# A nanobody against a DUF4325 domain-containing protein

This site posed a problem of mixed chemistry. Acidic loops ran beside exposed hydrophobic side chains, so a binder had to replace the water around carboxylates and backbone groups while also covering nonpolar surface. The target was a DUF4325 domain-containing protein from Leuconostoc, possibly just one domain of it, and the binder was a 119-residue nanobody.

Target sequence: MIVYVHDIVEDSFSPIFGKLLWQEVEKNGNVVRESEITLDFYGIDGFTTLFFNAMFIEIKEKYAKEQALKIIDKIIIKNIGDNDVKTFYRSQRGIKSKIDPENV

Starting nanobody: QVQLQESGGGLVQSGGSLRLSCAASRNISSFNSLGWYRQAPGNQRELVASIRKDGITVYVDSVKGRFTISRDIAENTVYLQMNSLNPEDTAVYYCKGVEWIGGRNTEYWGKGTQVTVSS

A model of the two together, with the target as the first chain:
Amino acid sequence: MIVYVHDIVEDSFSPIFGKLLWQEVEKNGNVVRESEITLDFYGIDGFTTLFFNAMFIEIKEKYAKEQALKIIDKIIIKNIGDNDVKTFYRSQRGIKSKIDPENV
Amino acid sequence: QVQLQESGGGLVQSGGSLRLSCAASRNISSFNSLGWYRQAPGNQRELVASIRKDGITVYVDSVKGRFTISRDIAENTVYLQMNSLNPEDTAVYYCKGVEWIGGRNTEYWGKGTQVTVSS
Repeated sequence: MIVYVHDIVEDSFSPIFGKLLWQEVEKNGNVVRESEITLDFYGIDGFTTLFFNAMFIEIKEKYAKEQALKIIDKIIIKNIGDNDVKTFYRSQRGIKSKIDPENV
Repeated sequence: QVQLQESGGGLVQSGGSLRLSCAASRNISSFNSLGWYRQAPGNQRELVASIRKDGITVYVDSVKGRFTISRDIAENTVYLQMNSLNPEDTAVYYCKGVEWIGGRNTEYWGKGTQVTVSS
């Protein structure tokens, strides 16, 4: 599935929009059954760790450990700027560490 | 180019109410979203409430149940009804609009209106 981030969020830094982004992904399809979840960042930038943390927390809170990790690994980011790529993967590493602290 | 003009700010007692208005210089039906942000002295500007083109509203936890965002497309105006105000709500309130133009979200900001809540 493909989700266009600019259609969902008003800003790129407020944590509530990171939460809303994932809620809209869940509305677009069954994230457990999807082979790939594409987030397309065309036309929007300036994302914060707080934004992506709030998005990833939605996954951690809804799914059991193994399934949450599988869902996170299905996320593909496209049309994202270099600084936002770094921020995304910093948040991804952080949430994975919280989900599975034994696999640091 | 869009101009946004806030009004309705002022001084109010704790527990009181205010209604902010934001008038746009043209049709707001084309905006992806309209929102209210606030900034207290020494703090960063923060989201208060947002209304998306499809009518979905978002509120930060500190205002949920007390504030209501709404819009009147015929009047090109967005509103923030603020009830049960407390001193922590004291800030400059900014109207924001977001429009998708030429493959990019374009942001428009008002100049702000002061809201002061006294004890």

Every structure and outcome here was predicted computationally, and none was tested by experiment. Residues are numbered sequentially along each chain, without an antibody numbering scheme.

In the starting model, binder S33, Y37, S50 and K96 hydrogen-bonded to target E10. Binder L47 and V58 lay against target F17, while R52 reached target I8 and E24. In CDR3, W100 covered target H6, Y42 and G43, and N105 paired its backbone with that of G43. Each candidate was built on the best design so far, the template, and compared with it.

## The CDR loops across the site

The first candidate carried N105Y, and its predicted binding held steady. Tyrosine kept the backbone bond to target G43, added a hydrogen bond to the backbone of V9, and rested against E10 and I44. Elsewhere, binder R52 and V58 gained contact with target E10 and L20, respectively, but Y37 let go of E10 and L47 of S14. Gains and losses apparently cancelled, and the template stayed.

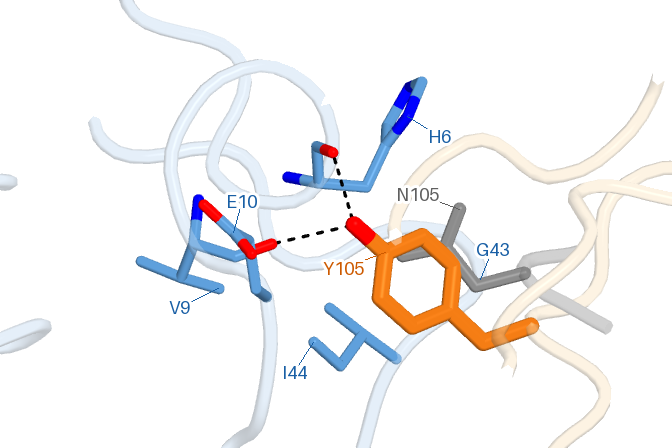
N105Y near target V9, E10, G43 and I44, with the old side chain gray, the new one orange and target residues blue. Each close-up shows one of several predicted models, with close polar atoms joined by dashes; a bond that most other predictions lack is treated as absent in the text.

The short version for R52Q: much worse predicted binding. This CDR2 arginine had hydrogen-bonded to the backbone of target I8, leaned on that residue and formed a salt bridge with E24. Glutamine is shorter and neutral, which probably explains why the complex could no longer be modelled reliably.

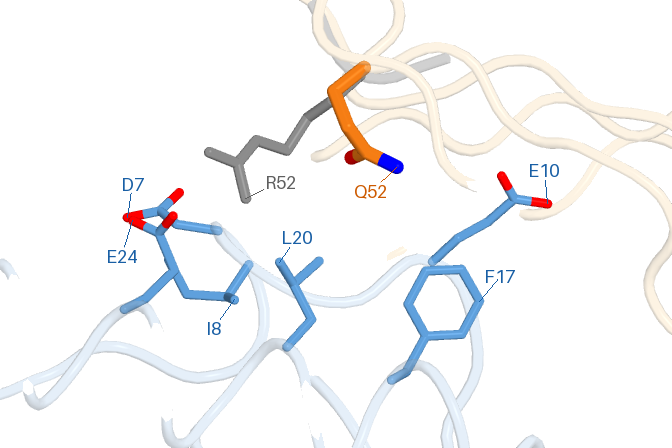
R52Q overlaid on the earlier pose, near target I8, E10 and E24.

Next came G35D/G103Y/R104A, which hurt predicted binding badly and left the binding mode undefined. Binder G35 had grazed target E10, while G103 and R104 skirted the loop from Y42 to D45. An aspartate beside E10 could have been repulsive, but the two CDR3 substitutions could equally have been responsible.

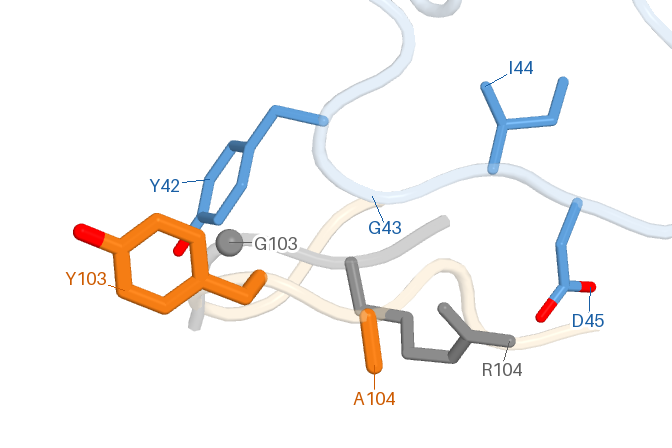
G103Y/R104A overlaid on the earlier pose, beside target Y42 through D45.

The binder bearing N105L outperformed the template in the prediction. Leucine preserved the backbone bond to target G43 and added contact with H6 and I44, so a moderate hydrophobic side chain seemed to suit this patch. As with tyrosine, binder Y37 released E10 and L47 released S14, but here Y37 settled against target D11 and R104 against G43. This became the template, in which R104 also paired with target D45.

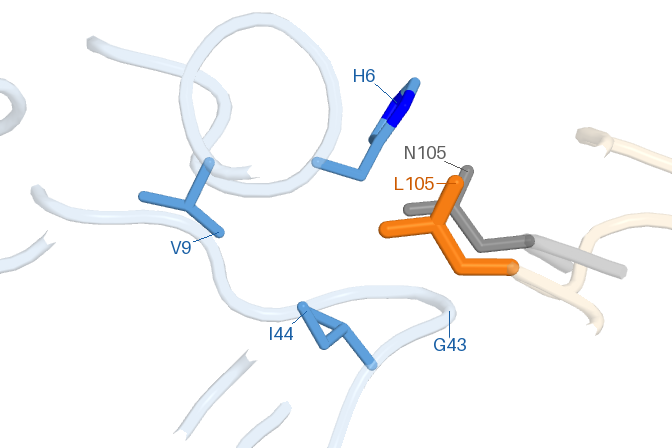
N105L among target H6, V9, G43 and I44.

## Around target E10 and the G43 loop

With K96R/G103V/R104N, modelled binding dropped sharply, and no dependable complex emerged. The candidate altered the binder lysine that bonded to the backbone of target E10, put a branched side chain at a CDR3 glycine, and removed the charge facing D45. Their separate costs could not be read from this result.

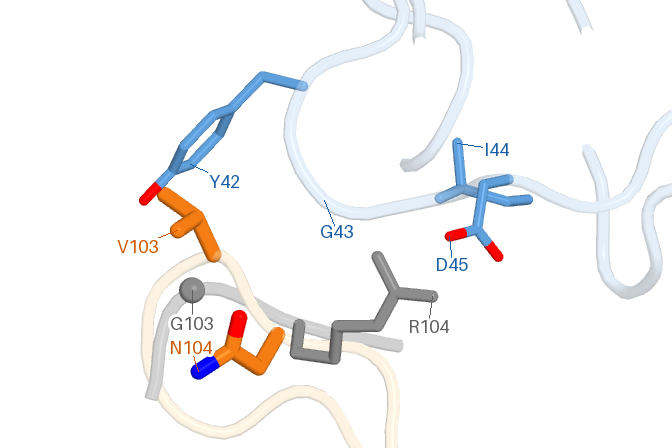
G103V/R104N overlaid on the earlier pose, beside target Y42 through D45.

For S50Y, the prediction was much weaker binding. The small CDR2 serine had hydrogen-bonded to target E10. Tyrosine also has a hydroxyl, but carries it at the far end of a rigid ring, probably too far out for that bond and with too much bulk for the space. The model could not place this binder with confidence.

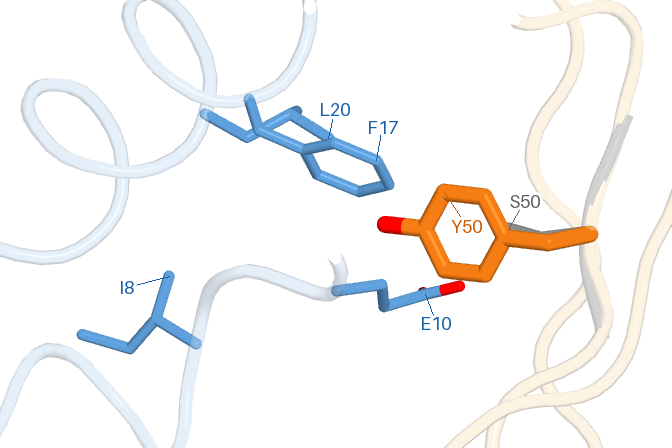
S50Y overlaid on the earlier pose, near target I8, E10, F17 and L20.

S33T/G103R/R104F did severe harm to predicted binding, again leaving the pose uncertain. Binder S33 had both touched and hydrogen-bonded to target E10, where threonine's extra methyl might have been awkward. However, the candidate also replaced G103 and removed the R104 salt bridge to target D45, so the threonine could not be singled out.

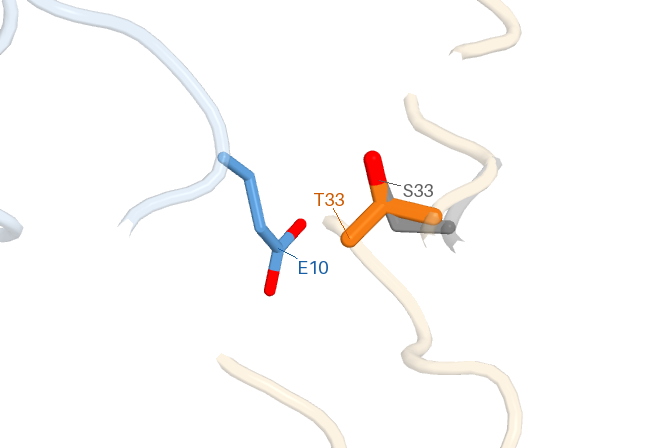
S33T overlaid on the earlier pose, next to target E10.

The candidate bearing S33A/K96R/R104P underperformed the template in the model. It retained a defined pose, in which binder A33 touched target E10 without a hydrogen bond and R96 kept the bond to E10's backbone. P104 lay against target G43 but could not pair with D45, and binder W100 came away from Y42 and G43. Binder R52 gained a salt bridge to E10 and a bond to the I8 backbone, apparently too little to compensate.

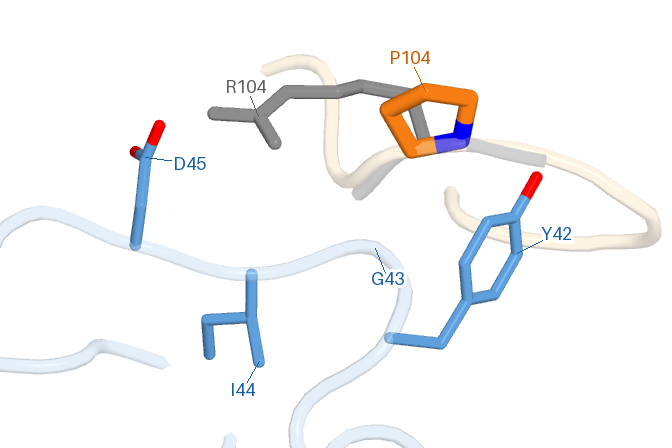
R104P beside target Y42, G43, I44 and D45.

With S50Y/K96Y/L105T, computed binding fell steeply, and there was no credible docking arrangement. Tyrosines replaced two binder residues that had bonded to target E10, and a small polar side chain replaced the leucine against H6 and I44. S50Y alone had already been this damaging, so little was learned about the other two.

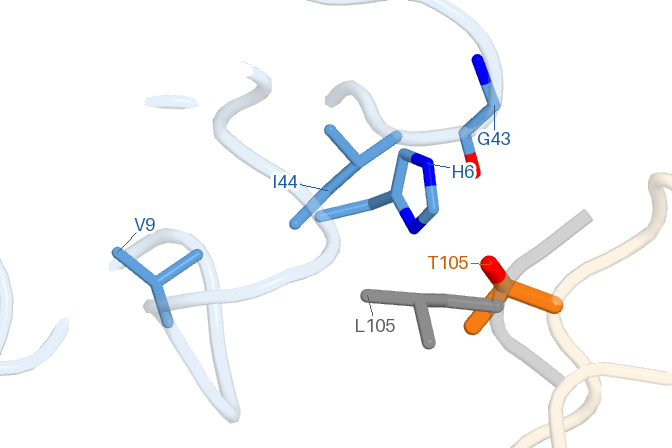
L105T overlaid on the earlier pose, among target H6, V9, G43 and I44.

## The side chains of CDR3

In short, K96A meant far worse predicted binding. Alanine could not supply the lysine's hydrogen bond to the backbone of target E10, and the pose became unreliable. Since arginine had kept that bond, the position appeared to need a long, positively charged donor beside the acidic E10 and D11.

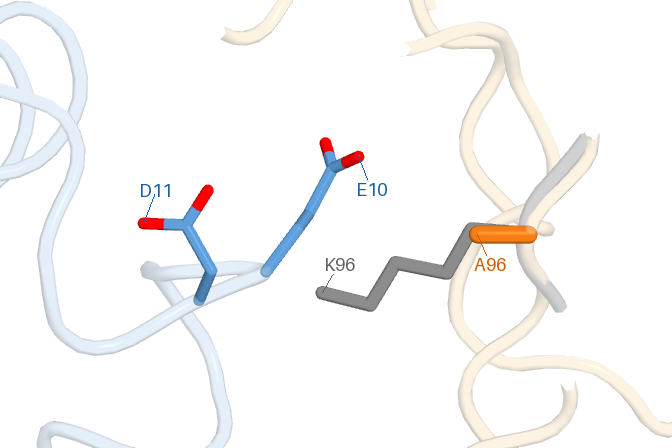
K96A overlaid on the earlier pose, near target E10 and D11.

Then there was R104G, which greatly weakened predicted binding. Without the arginine that had lain against target G43 and paired with D45, the model found no convincing arrangement. The proline-containing candidate had stayed docked without that salt bridge, so glycine's flexibility may have added to the damage by loosening CDR3.

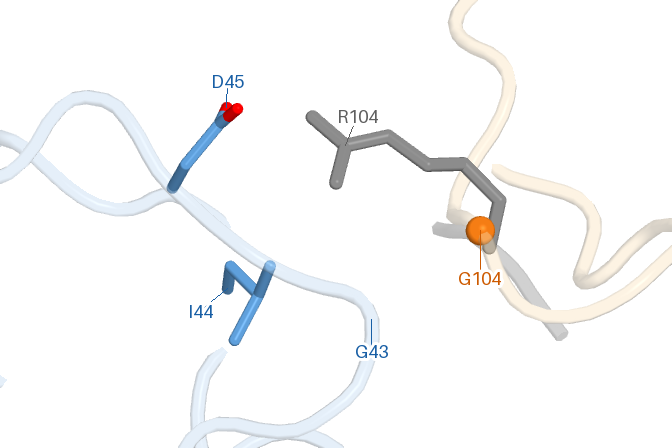
R104G beside target G43, I44 and D45.

The nanobody with W100Q was predicted to fall far short of the template. The tryptophan had spread across target H6, Y42 and G43, whereas glutamine only brushed H6 and D7. A new hydrogen bond from the backbone of binder G103 to H6 did not make up the difference. This surface seemed to call for a broad, flat ring.

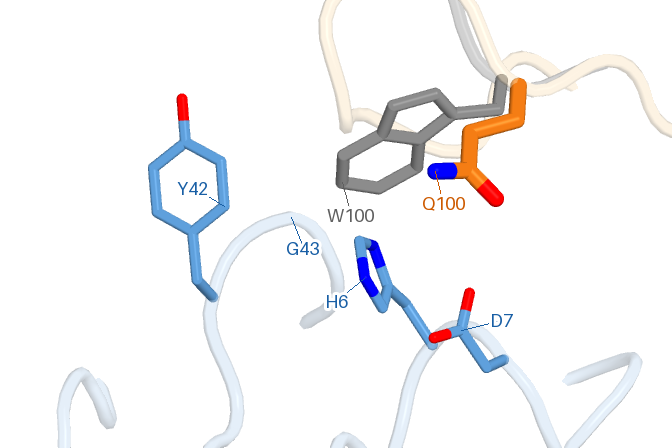
W100Q near target H6, D7, Y42 and G43.

## CDR2 beside target I8 and E10

With I56R/T57I/I101T, binding rose, according to the model. None of the original three residues had made lasting contact with the target, and neither did I57 or T101. R56, however, formed a salt bridge with target E10 and a hydrogen bond to the I8 backbone. Binder R52 also settled against E10, while R104 lost its contact with G43. The arginine looked the likeliest contributor, though this candidate did not isolate it. All three substitutions entered the template.

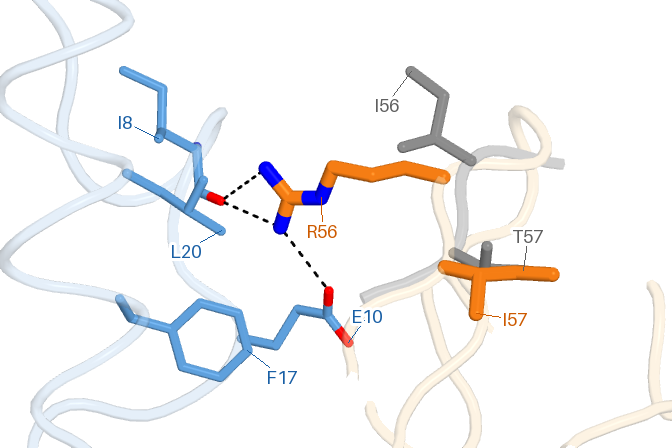
I56R/T57I near target I8, E10, F17 and L20.

The verdict on S33G/S50D/R56Q was much poorer computed binding. All three original binder residues had engaged target E10. The candidate removed a hydroxyl, neutralized the arginine and placed a negative charge beside the target's carboxylate. Any of these could have contributed to the loss of a trustworthy pose.

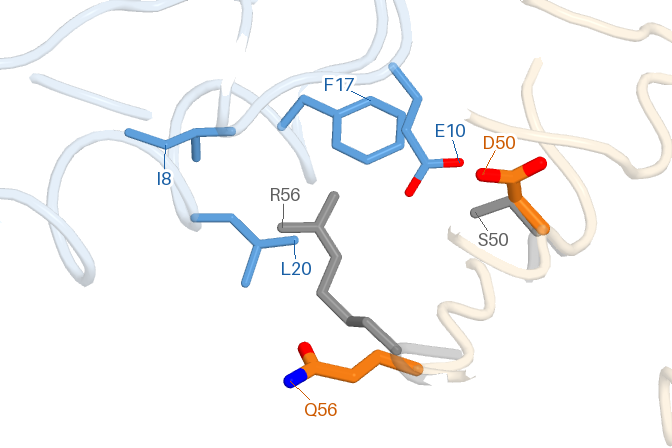
S50D/R56Q overlaid on the earlier pose, near target I8, E10, F17 and L20.

## The acidic loops and their neighbors

Consider R104F, which hurt modelled binding. The arginine's salt bridge to target D45 disappeared, and phenylalanine only skimmed G43. The ring apparently found no hydrophobic surface to repay the lost charge pair.

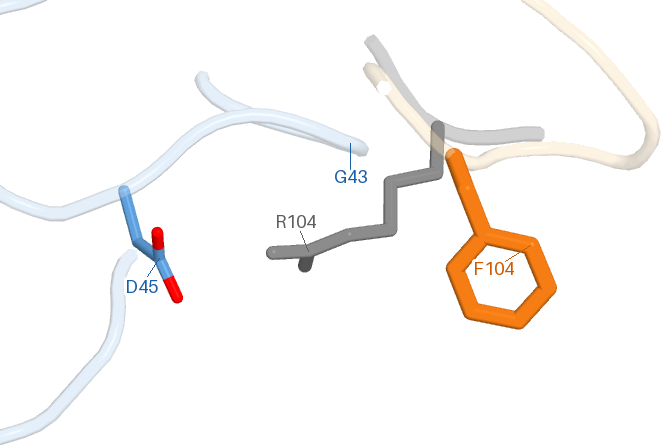
R104F beside target G43 and D45.

The binder carrying R104E also trailed the template in the prediction. Glutamate likewise gave up the salt bridge and made only glancing contact with target G43. Reversing the charge cost about as much as the phenylalanine had, suggesting that the missing attraction to D45 mattered more than any new repulsion.

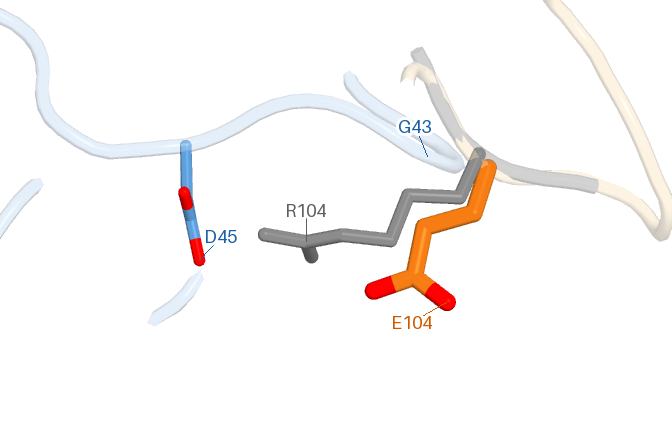
R104E beside target G43 and D45.

When L105V was tried, predicted binding plunged. Valine only grazed target H6 and G43, losing both the I44 contact and the backbone hydrogen bond, and binder R104 parted from D45. Asparagine, tyrosine and leucine had all kept that backbone bond. Valine, like the threonine tried earlier, branches right beside the main chain, which may have disturbed the pairing while leaving it too short to reach I44.

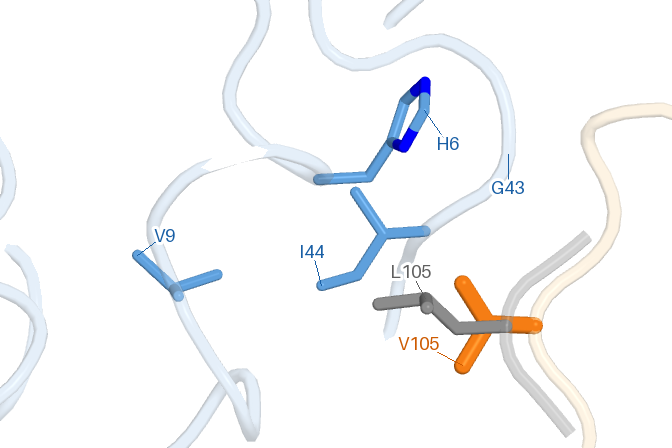
L105V among target H6, V9, G43 and I44.

In brief, E107S was predicted to strengthen binding. This CDR3 glutamate had hovered at the edge of target E10 and D11, and serine made no persistent contact at all. Binder L105 even lost its contact with H6, so added contacts did not explain the gain. Relief of repulsion between like charges was the plausible cause, and S107 joined the template.

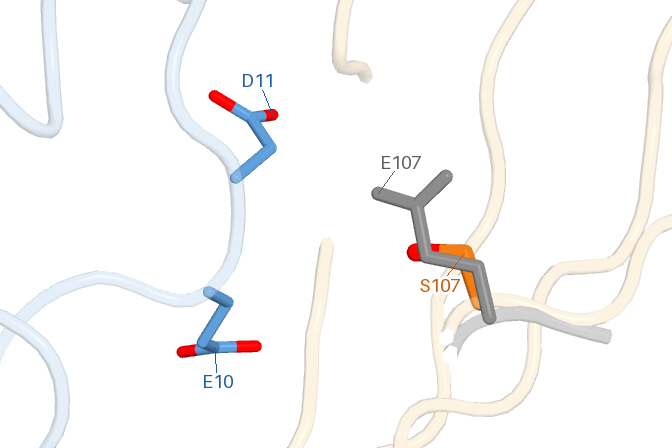
E107S near target E10 and D11.

R56I, which restored the starting residue, reduced predicted binding. Isoleucine did not engage the target, so the salt bridge to E10 and the bond to the I8 backbone vanished. Binder R52 also lost a hydrogen bond it had been making to the backbone of target D7. This single reversal supported R56 as a contributor to the earlier gain, and the arginine stayed.

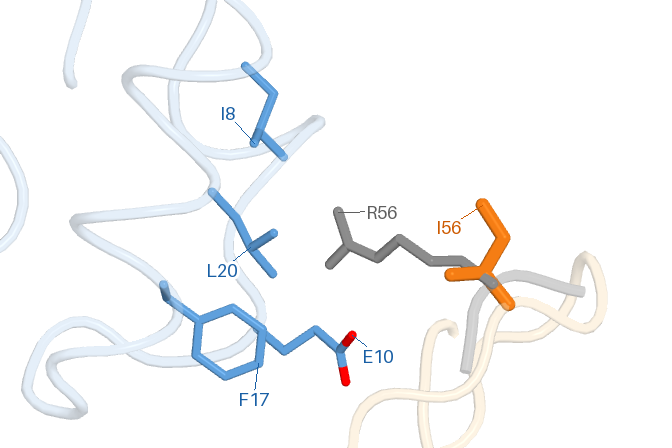
R56I near target I8, E10, F17 and L20.

## The interface as a whole

The best design carried I56R/T57I/I101T/N105L/E107S. It was predicted to bind far better than the starting nanobody, and its interface was modelled with confidence.

Final nanobody: QVQLQESGGGLVQSGGSLRLSCAASRNISSFNSLGWYRQAPGNQRELVASIRKDGRIVYVDSVKGRFTISRDIAENTVYLQMNSLNPEDTAVYYCKGVEWTGGRLTSYWGKGTQVTVSS

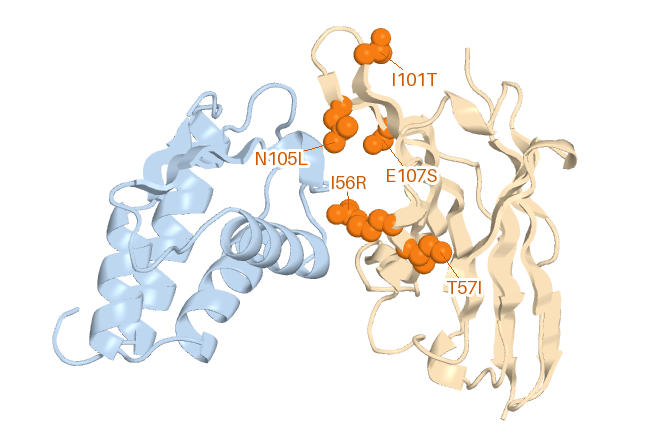
The final complex, with the target pale blue, the binder pale orange and side chains that differ from the start as orange spheres.

The predictions favored surrounding target E10 with hydrogen-bond donors and positive charge. Small serines at binder positions 33 and 50 bonded to it, K96 reached its backbone, and R56 paired with its carboxylate. Arginines at 52 and 56 also bonded to the backbone of target D7 and I8, respectively. Nearby, a small neutral residue at 107 was preferred to an acid.

On the other loop, the models favored a broad aromatic at binder position 100 over target H6, Y42 and G43, an arginine at 104 facing D45, and a leucine at 105 that reached I44 while keeping its backbone bond to G43. Binder Y37, L47 and V58 covered target F13, F17 and I16, respectively, although they were never varied. Nothing established a separate benefit for I57 or T101.

The predictions argued against bulk at binder position 50, short or neutral replacements at 52 and 96, a smaller polar residue at 100, glycine at 104, branching next to the backbone at 105, and negative charge facing the target's acidic loops.